The starting design was an antibody Fv directed at acylphosphatase from Thermovirga. Its structures and binding, like those of every variant below, came from computational prediction and were not measured experimentally.

Target sequence: MSQKAAHVRIIGHVQGVGFRWQAMLLARSLNIDGWIRNCQDGTVEAFIQGEKDAVTQMLQWLKIGPPRAKVEALEVSWCETGHEIKGFNIIG

Starting design, numbered sequentially along each chain: VH: EVKLVESGPELKKPGETVKISCKASGFSLTNYDMNWVKQAPGKGLKWMGWIILDTGEPTYADDFKGRFAFSLETSASTAYLQINNLKNEDTATYFCARSNIYTNAFDYWGQGTTLTVSS VL: DIVMTQAPATLSVTPGDRVSLSCRASQSILRVLYWYQQKSHESPRLLLKYVNFLESGIPSRFSGSGSGSDFTLTINSVEPEDVGMYYCQNILTKTFTFGGGTKLEIK

Predicted starting complex, target first:
Amino acid sequence: MSQKAAHVRIIGHVQGVGFRWQAMLLARSLNIDGWIRNCQDGTVEAFIQGEKDAVTQMLQWLKIGPPRAKVEALEVSWCETGHEIKGFNIIG
Amino acid sequence: EVKLVESGPELKKPGETVKISCKASGFSLTNYDMNWVKQAPGKGLKWMGWIILDTGEPTYADDFKGRFAFSLETSASTAYLQINNLKNEDTATYFCARSNIYTNAFDYWGQGTTLTVSS
Amino acid sequence: DIVMTQAPATLSVTPGDRVSLSCRASQSILRVLYWYQQKSHESPRLLLKYVNFLESGIPSRFSGSGSGSDFTLTINSVEPEDVGMYYCQNILTKTFTFGGGTKLEIK
């Protein structure tokens, strides 16, 4: 089983649109560990870790967001796996 | 309790106009949208579009761009569907359904408004 | 536009049967797929969100599976009150497309 981990910054009209809540539901459905938060500069930041296929699907969704969102860019920084985060939560 | 109450049945002739209302109660409109769904007799559900309850900004599905208009009277917590230049194919039950921004699930529906358009 | 195809059109079952209803999307919608039930002369009712998250108040005999373009609603042991229409819905795109529906009926 191939594990992947990434830090992600989501740029656009992405706050106040239900982004973090829908991301959390999808991540939990995909058995992805990590977190998501609003940043003061108006972006959203996330960490995701899970099986390769699940992480790929999560990234595909993060490029789209919920219906009210307008995602303009997605910055992905791949990380080493093995982080001890369990479950997926909104942290800010 | 959350409620969506639609206006009563309509009987119309081709070329006329109808305005269906959907009165919302039991929740704050903030972070909600109102969806309109058409169900022709014996047919499935067809999404027509939505109106953002925070702003009154409508979005229409491709098949419903033109003769269809969504509007919102915020002071009365009432959303409206207007259909102009009615056609026989507009005969259907029309539902309003709310969705929140957190899931976009249609968790509460109006009872439906039956529209009959006949010569 | 994404086309949602449901099969079979009608499913006739005996109470207690385990049944599966199919929903296929014309292109991948990831896991952003919801299910609704509509009983005769009623408004639709939300059953499941994001494939497998059961809505509050829905019996645990309902479950969902699938990902990408192929999805299944399963009723583990059908009860007489489950008669009605079942619709899948795409919400990945900004056009919330419904499938054509499956009618569940008791023999």

The Fv covered two target helices and neighboring loops. VH D33 and D54 formed salt bridges with target R68, while CDR-H3 reached target V17, G18, W21 and Q22. VL CDR-L1 and CDR-L2 lay along the helices, and CDR-L3 met target I64 and P67. Each variant was built from, and compared with, the best design so far, called the incumbent.

VL F53D replaced a CDR-L2 ring that rested on target L25, R28 and S29. Predicted affinity was lower. The aspartate made no lasting contact, and VL Y50 lost its hydrogen bond to target Q22. A short, charged side chain probably covered this partly nonpolar surface poorly.

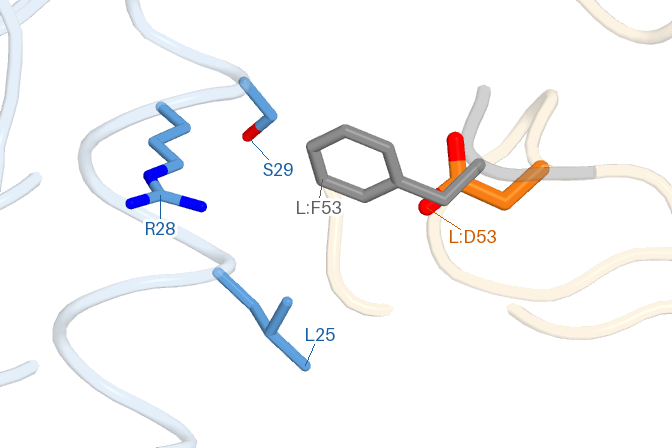
VL F53D beside target L25, R28 and S29, with the old side chain gray, the new one orange and the target blue. Throughout, dashed lines are the polar contacts of just the one model drawn; the description keeps to bonds found in a majority of the models.

VH N104S shortened a CDR-H3 residue that hydrogen-bonded to target Q22 and lay against P67. The variant was predicted to bind better and became the incumbent. Serine kept both interactions, perhaps supplying the polar group with less crowding.

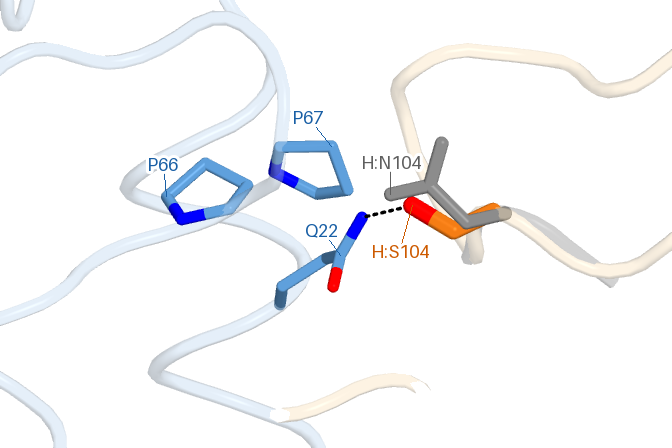
VH N104S with target Q22, P66 and P67.

VL L30W enlarged a CDR-L1 leucine seated against target Q57, Q60 and W61. The modelled interface deteriorated sharply. Tryptophan reached those residues and target I64 too, but framework residue VL S67 lost its hydrogen bond to target Q57. The indole may have fitted poorly despite its wider reach.

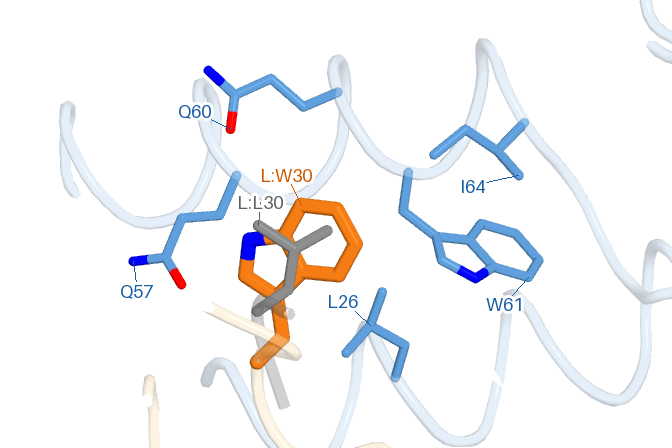
VL L30W among target Q57, Q60, W61 and I64.

VH D54G + VL I91P changed a CDR-H2 salt-bridge partner of target R68 and a CDR-L3 residue that only grazed target P67. The pair came out behind in the prediction. Glycine made no stable contact, and proline still only brushed P67. Either the lost charge or altered loop geometry could have been responsible.

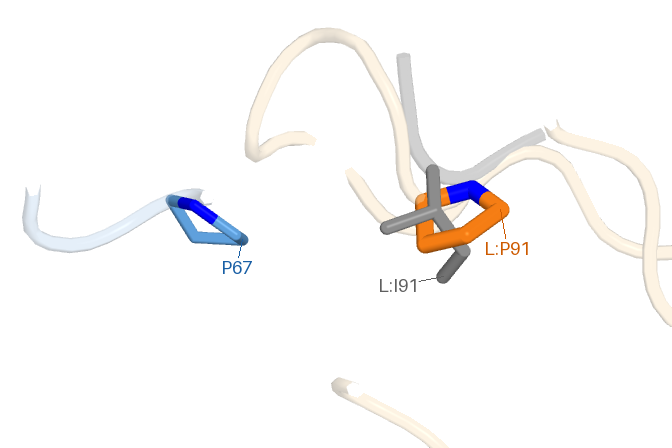
VL I91P near target P67.

VH S104G removed the side chain that bonded to target Q22 and leaned on P67. This was computed to be unfavorable. Glycine retained only a faint contact with Q22, suggesting that the position needed a polar side chain as well as compactness.

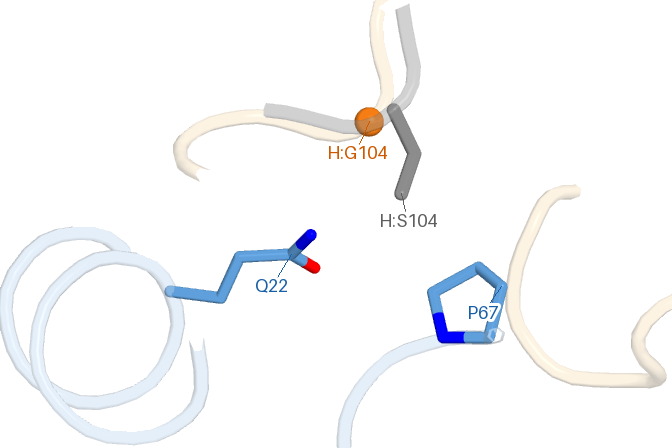
VH S104G next to target Q22 and P67.

VH D54E + Y102N lengthened an aspartate paired with target R68 and replaced a CDR-H3 ring lying on target W21. Predicted affinity was about the same, and the incumbent stayed. Glutamate hardly reached R68, but VH I52 now lay against that arginine, and asparagine still met W21. Neither the salt bridge nor the ring appeared essential, although opposing effects could have cancelled.

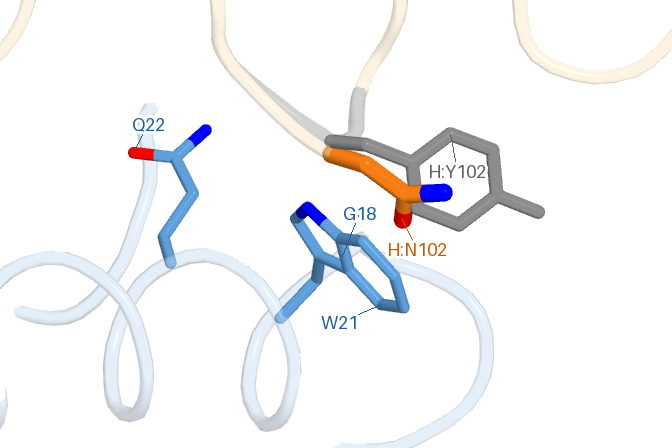
VH Y102N with target G18, W21 and Q22.

VH I101W altered a CDR-H3 residue nestled against target V17, G18 and R68, its backbone bonded to Q22. The variant was predicted to bind far worse. Tryptophan kept the backbone bond and traded G18 for G16. Target R68 gained contact with VH I52 but lost its hydrogen bond to the VH Y32 backbone and its salt bridge to VH D54, so the larger ring probably disturbed the arginine's setting.

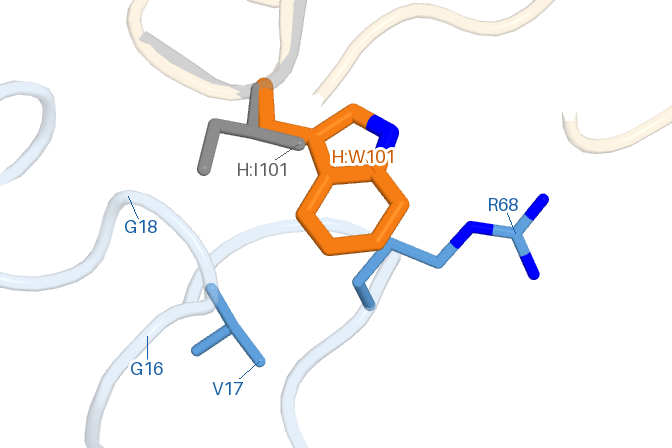
VH I101W against target G16, V17, G18 and R68.

VH Y102R + VL F96Y exchanged the rings contacting target W21 and P67, respectively. The prediction showed little difference, and neither mutation was kept. Both contacts persisted, plausibly because arginine can lie along an indole and tyrosine preserves the phenyl ring.

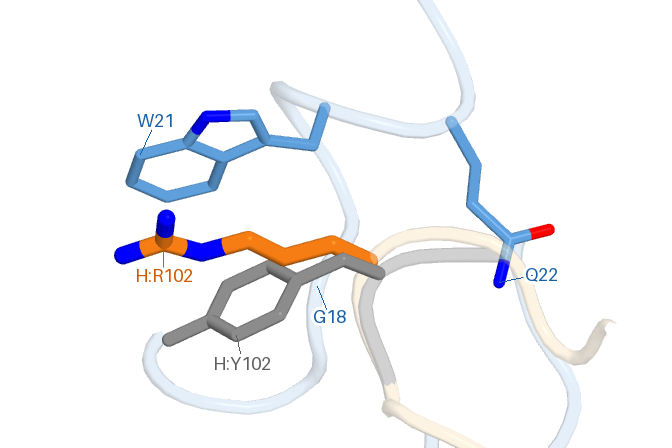
VH Y102R alongside target G18, W21 and Q22.

VL L30H put an imidazole where leucine met target Q57, Q60 and W61. Predicted affinity was much lower. Histidine kept the glutamine contacts and hydrogen-bonded to Q60, but left W61. Together with the tryptophan result, this suggested a preference for a moderately sized aliphatic group.

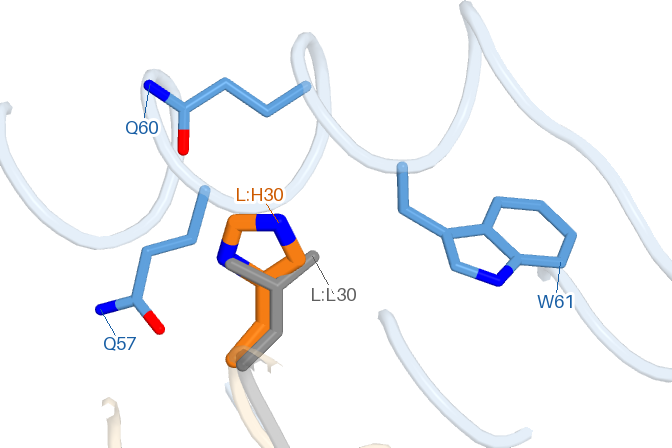
VL L30H facing target Q57, Q60 and W61.

VH Y102G + S104G stripped CDR-H3 of side chains touching target W21, Q22 and P67. The variant fell far behind in the prediction. It could not be placed on the target with confidence, so its contacts were unknown. S104G had already been unfavorable alone, and a second glycine may have further loosened the loop.

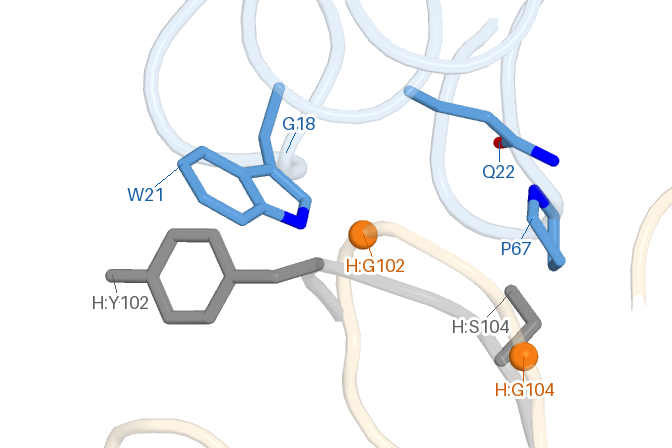
VH Y102G + S104G with target G18, W21, Q22 and P67.

VH D33L + T103I replaced a CDR-H1 aspartate paired with target R68 and a CDR-H3 threonine resting on target L25. The combination was computed to be highly unfavorable. No reliable binding orientation emerged. Removing a countercharge for R68 was a plausible cause, but the added bulk at VH 103 could also have contributed.

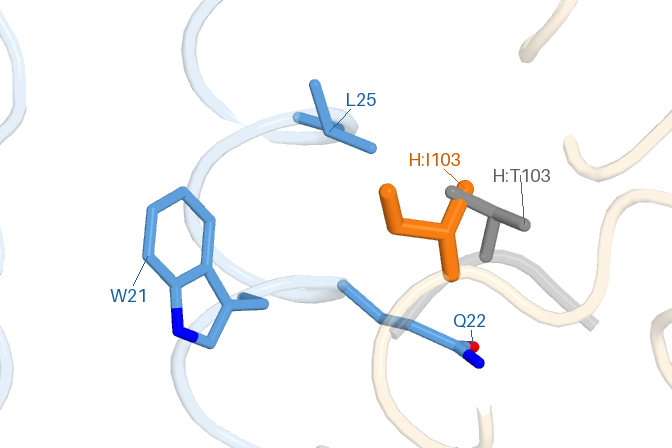
VH T103I near target W21, Q22 and L25.

VH D33N + Y102S neutralized the same partner of target R68 and shrank the residue on target W21. Predicted binding was much worse. Asparagine offered R68 a hydrogen bond in place of the salt bridge, while serine still touched W21. Because other replacements of VH Y102 had seemed tolerable, the lost charge was the likelier cause, though it was not isolated.

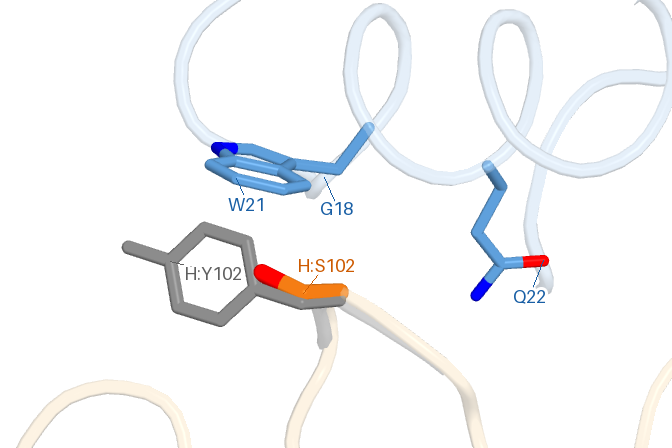
VH Y102S beside target G18, W21 and Q22.

VL L30D + R31L changed the leucine on target Q57, Q60 and W61 and an arginine that bonded to target S29 and touched target L30. The modelled interface deteriorated severely. Aspartate reached only Q57, and the new leucine met target L26 and L30 without bonding to S29. VL F53 also left target L25, and VL S67 lost its bond to target Q57. Swapping polar and nonpolar character probably mismatched this stretch of CDR-L1.

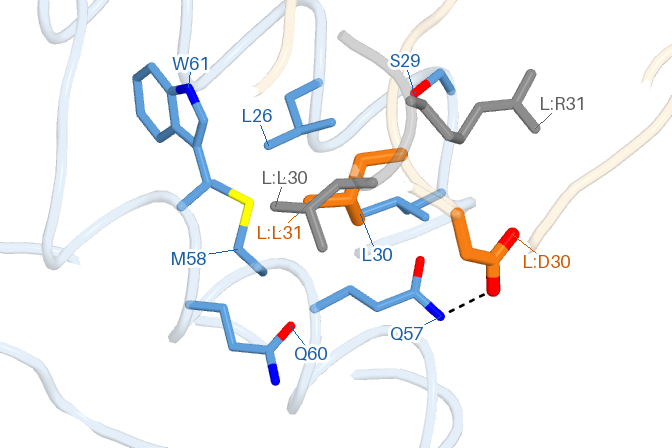
VL L30D + R31L with target L26, S29, L30, Q57, Q60 and W61.

VL I91F introduced a ring where isoleucine scarcely reached target P67. Predicted affinity was higher, and the variant took over as incumbent. Phenylalanine settled against P67, and VL K94 gained contact with target I64. Aromatic faces pair well with proline rings, and this one probably filled unused space.

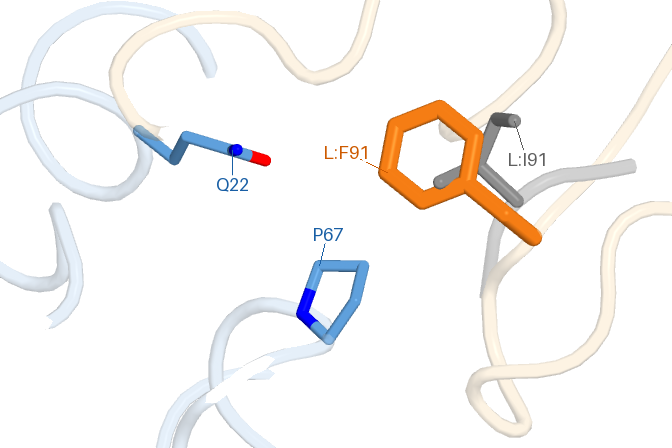
VL I91F with target Q22 and P67.

VH Y32F removed the hydroxyl from a CDR-H1 residue whose backbone bonded to target R68. Predicted binding was essentially unchanged, and the mutation was not kept. The bond survived, consistent with its not involving the hydroxyl.

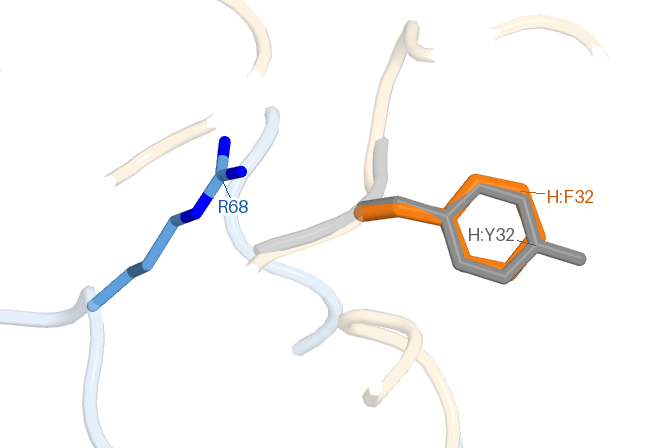
VH Y32F next to target R68.

VH Y32F + T103Y combined that mutation, at the backbone contact with target R68, with enlargement of the threonine on target L25. The pair came out far behind in the prediction. The R68 bond remained, but the new tyrosine only skimmed target Q22 and L25, and VL K94 lost its hold on target I64. Since Y32F alone had been neutral, T103Y was the probable cause, perhaps through excess bulk.

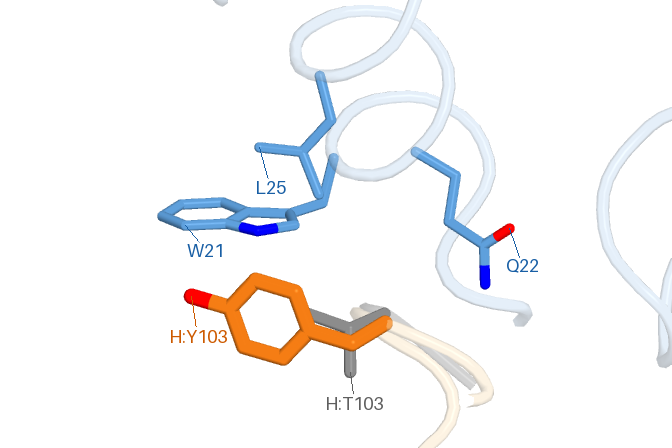
VH T103Y beside target W21, Q22 and L25.

VH L29F changed a CDR-H1 residue with no persistent target contact. The modelled interface was comparable, and the incumbent remained. Phenylalanine likewise stayed clear of the target, which probably explained the lack of effect.

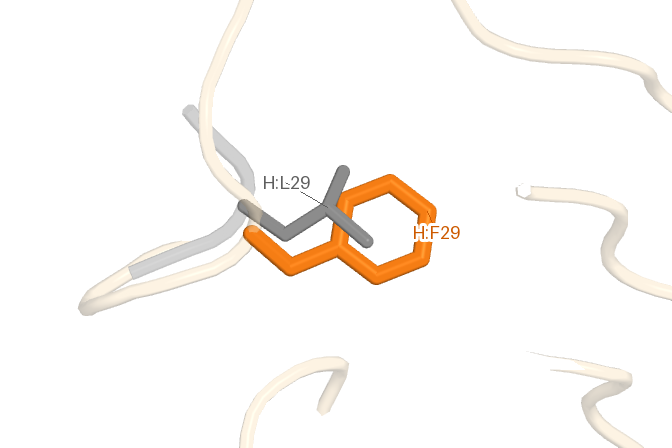
VH L29F, with no target residue near enough to be drawn.

VL F53L + E55D replaced the ring on target L25, R28 and S29 and shortened a CDR-L2 residue lacking stable contact. The modelled interface improved, and both mutations were carried forward. Leucine kept L25 and S29 but not R28, while the aspartate stayed off the target. VL R31 gained target L26, whereas VH W50 left target R68 and VL F96 left target P67. Unlike the earlier aspartate at VL 53, leucine preserved nonpolar cover, but the contacts did not clearly explain the gain or show which mutation produced it.

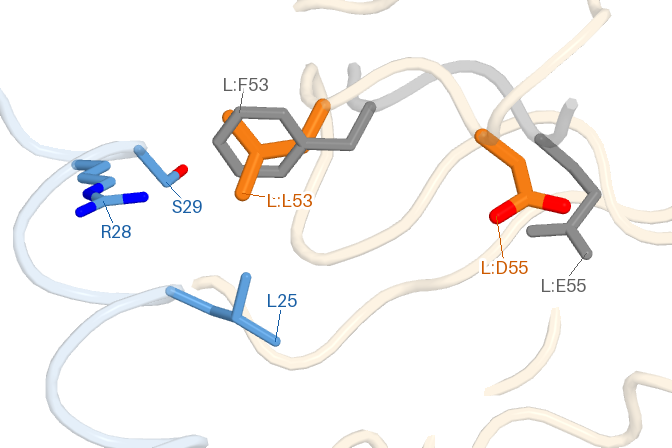
VL F53L + E55D with target L25, R28 and S29.

The best design overall therefore carried VH N104S and VL I91F + F53L + E55D. It was predicted to bind far better than the starting design, with a confidently modelled interface.

Final design: VH: EVKLVESGPELKKPGETVKISCKASGFSLTNYDMNWVKQAPGKGLKWMGWIILDTGEPTYADDFKGRFAFSLETSASTAYLQINNLKNEDTATYFCARSNIYTSAFDYWGQGTTLTVSS VL: DIVMTQAPATLSVTPGDRVSLSCRASQSILRVLYWYQQKSHESPRLLLKYVNLLDSGIPSRFSGSGSGSDFTLTINSVEPEDVGMYYCQNFLTKTFTFGGGTKLEIK

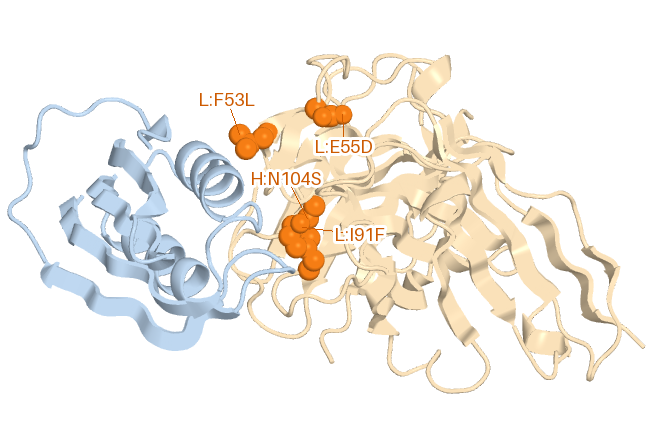
The final complex, with the target pale blue, the binder pale orange and side chains that differ from the start shown as orange spheres.

Around the target's P67 and R68 loop, the predictions favored an aromatic ring at VL 91 against the proline, isoleucine over tryptophan at VH 101, and a small polar residue at VH 104 bonding to target Q22. They also supported aspartate at VH 33 opposite R68, although that position changed only in paired mutations. The salt bridge from VH 54 appeared less critical.

Along the helices, the predictions favored leucine at VL 30 against target Q60 and W61, and a nonpolar residue at VL 53 over target L25. Less directly, they supported threonine at VH 103 and an arginine at VL 31 bonding to target S29. VH 102 seemed permissive as long as a side chain reached target W21. The changes predicted to be worth avoiding were large rings at VL 30, VH 101 and VH 103, polar or charged replacements for the nonpolar VL contacts, glycine at VH 104, and probably any loss of the VH 33 charge.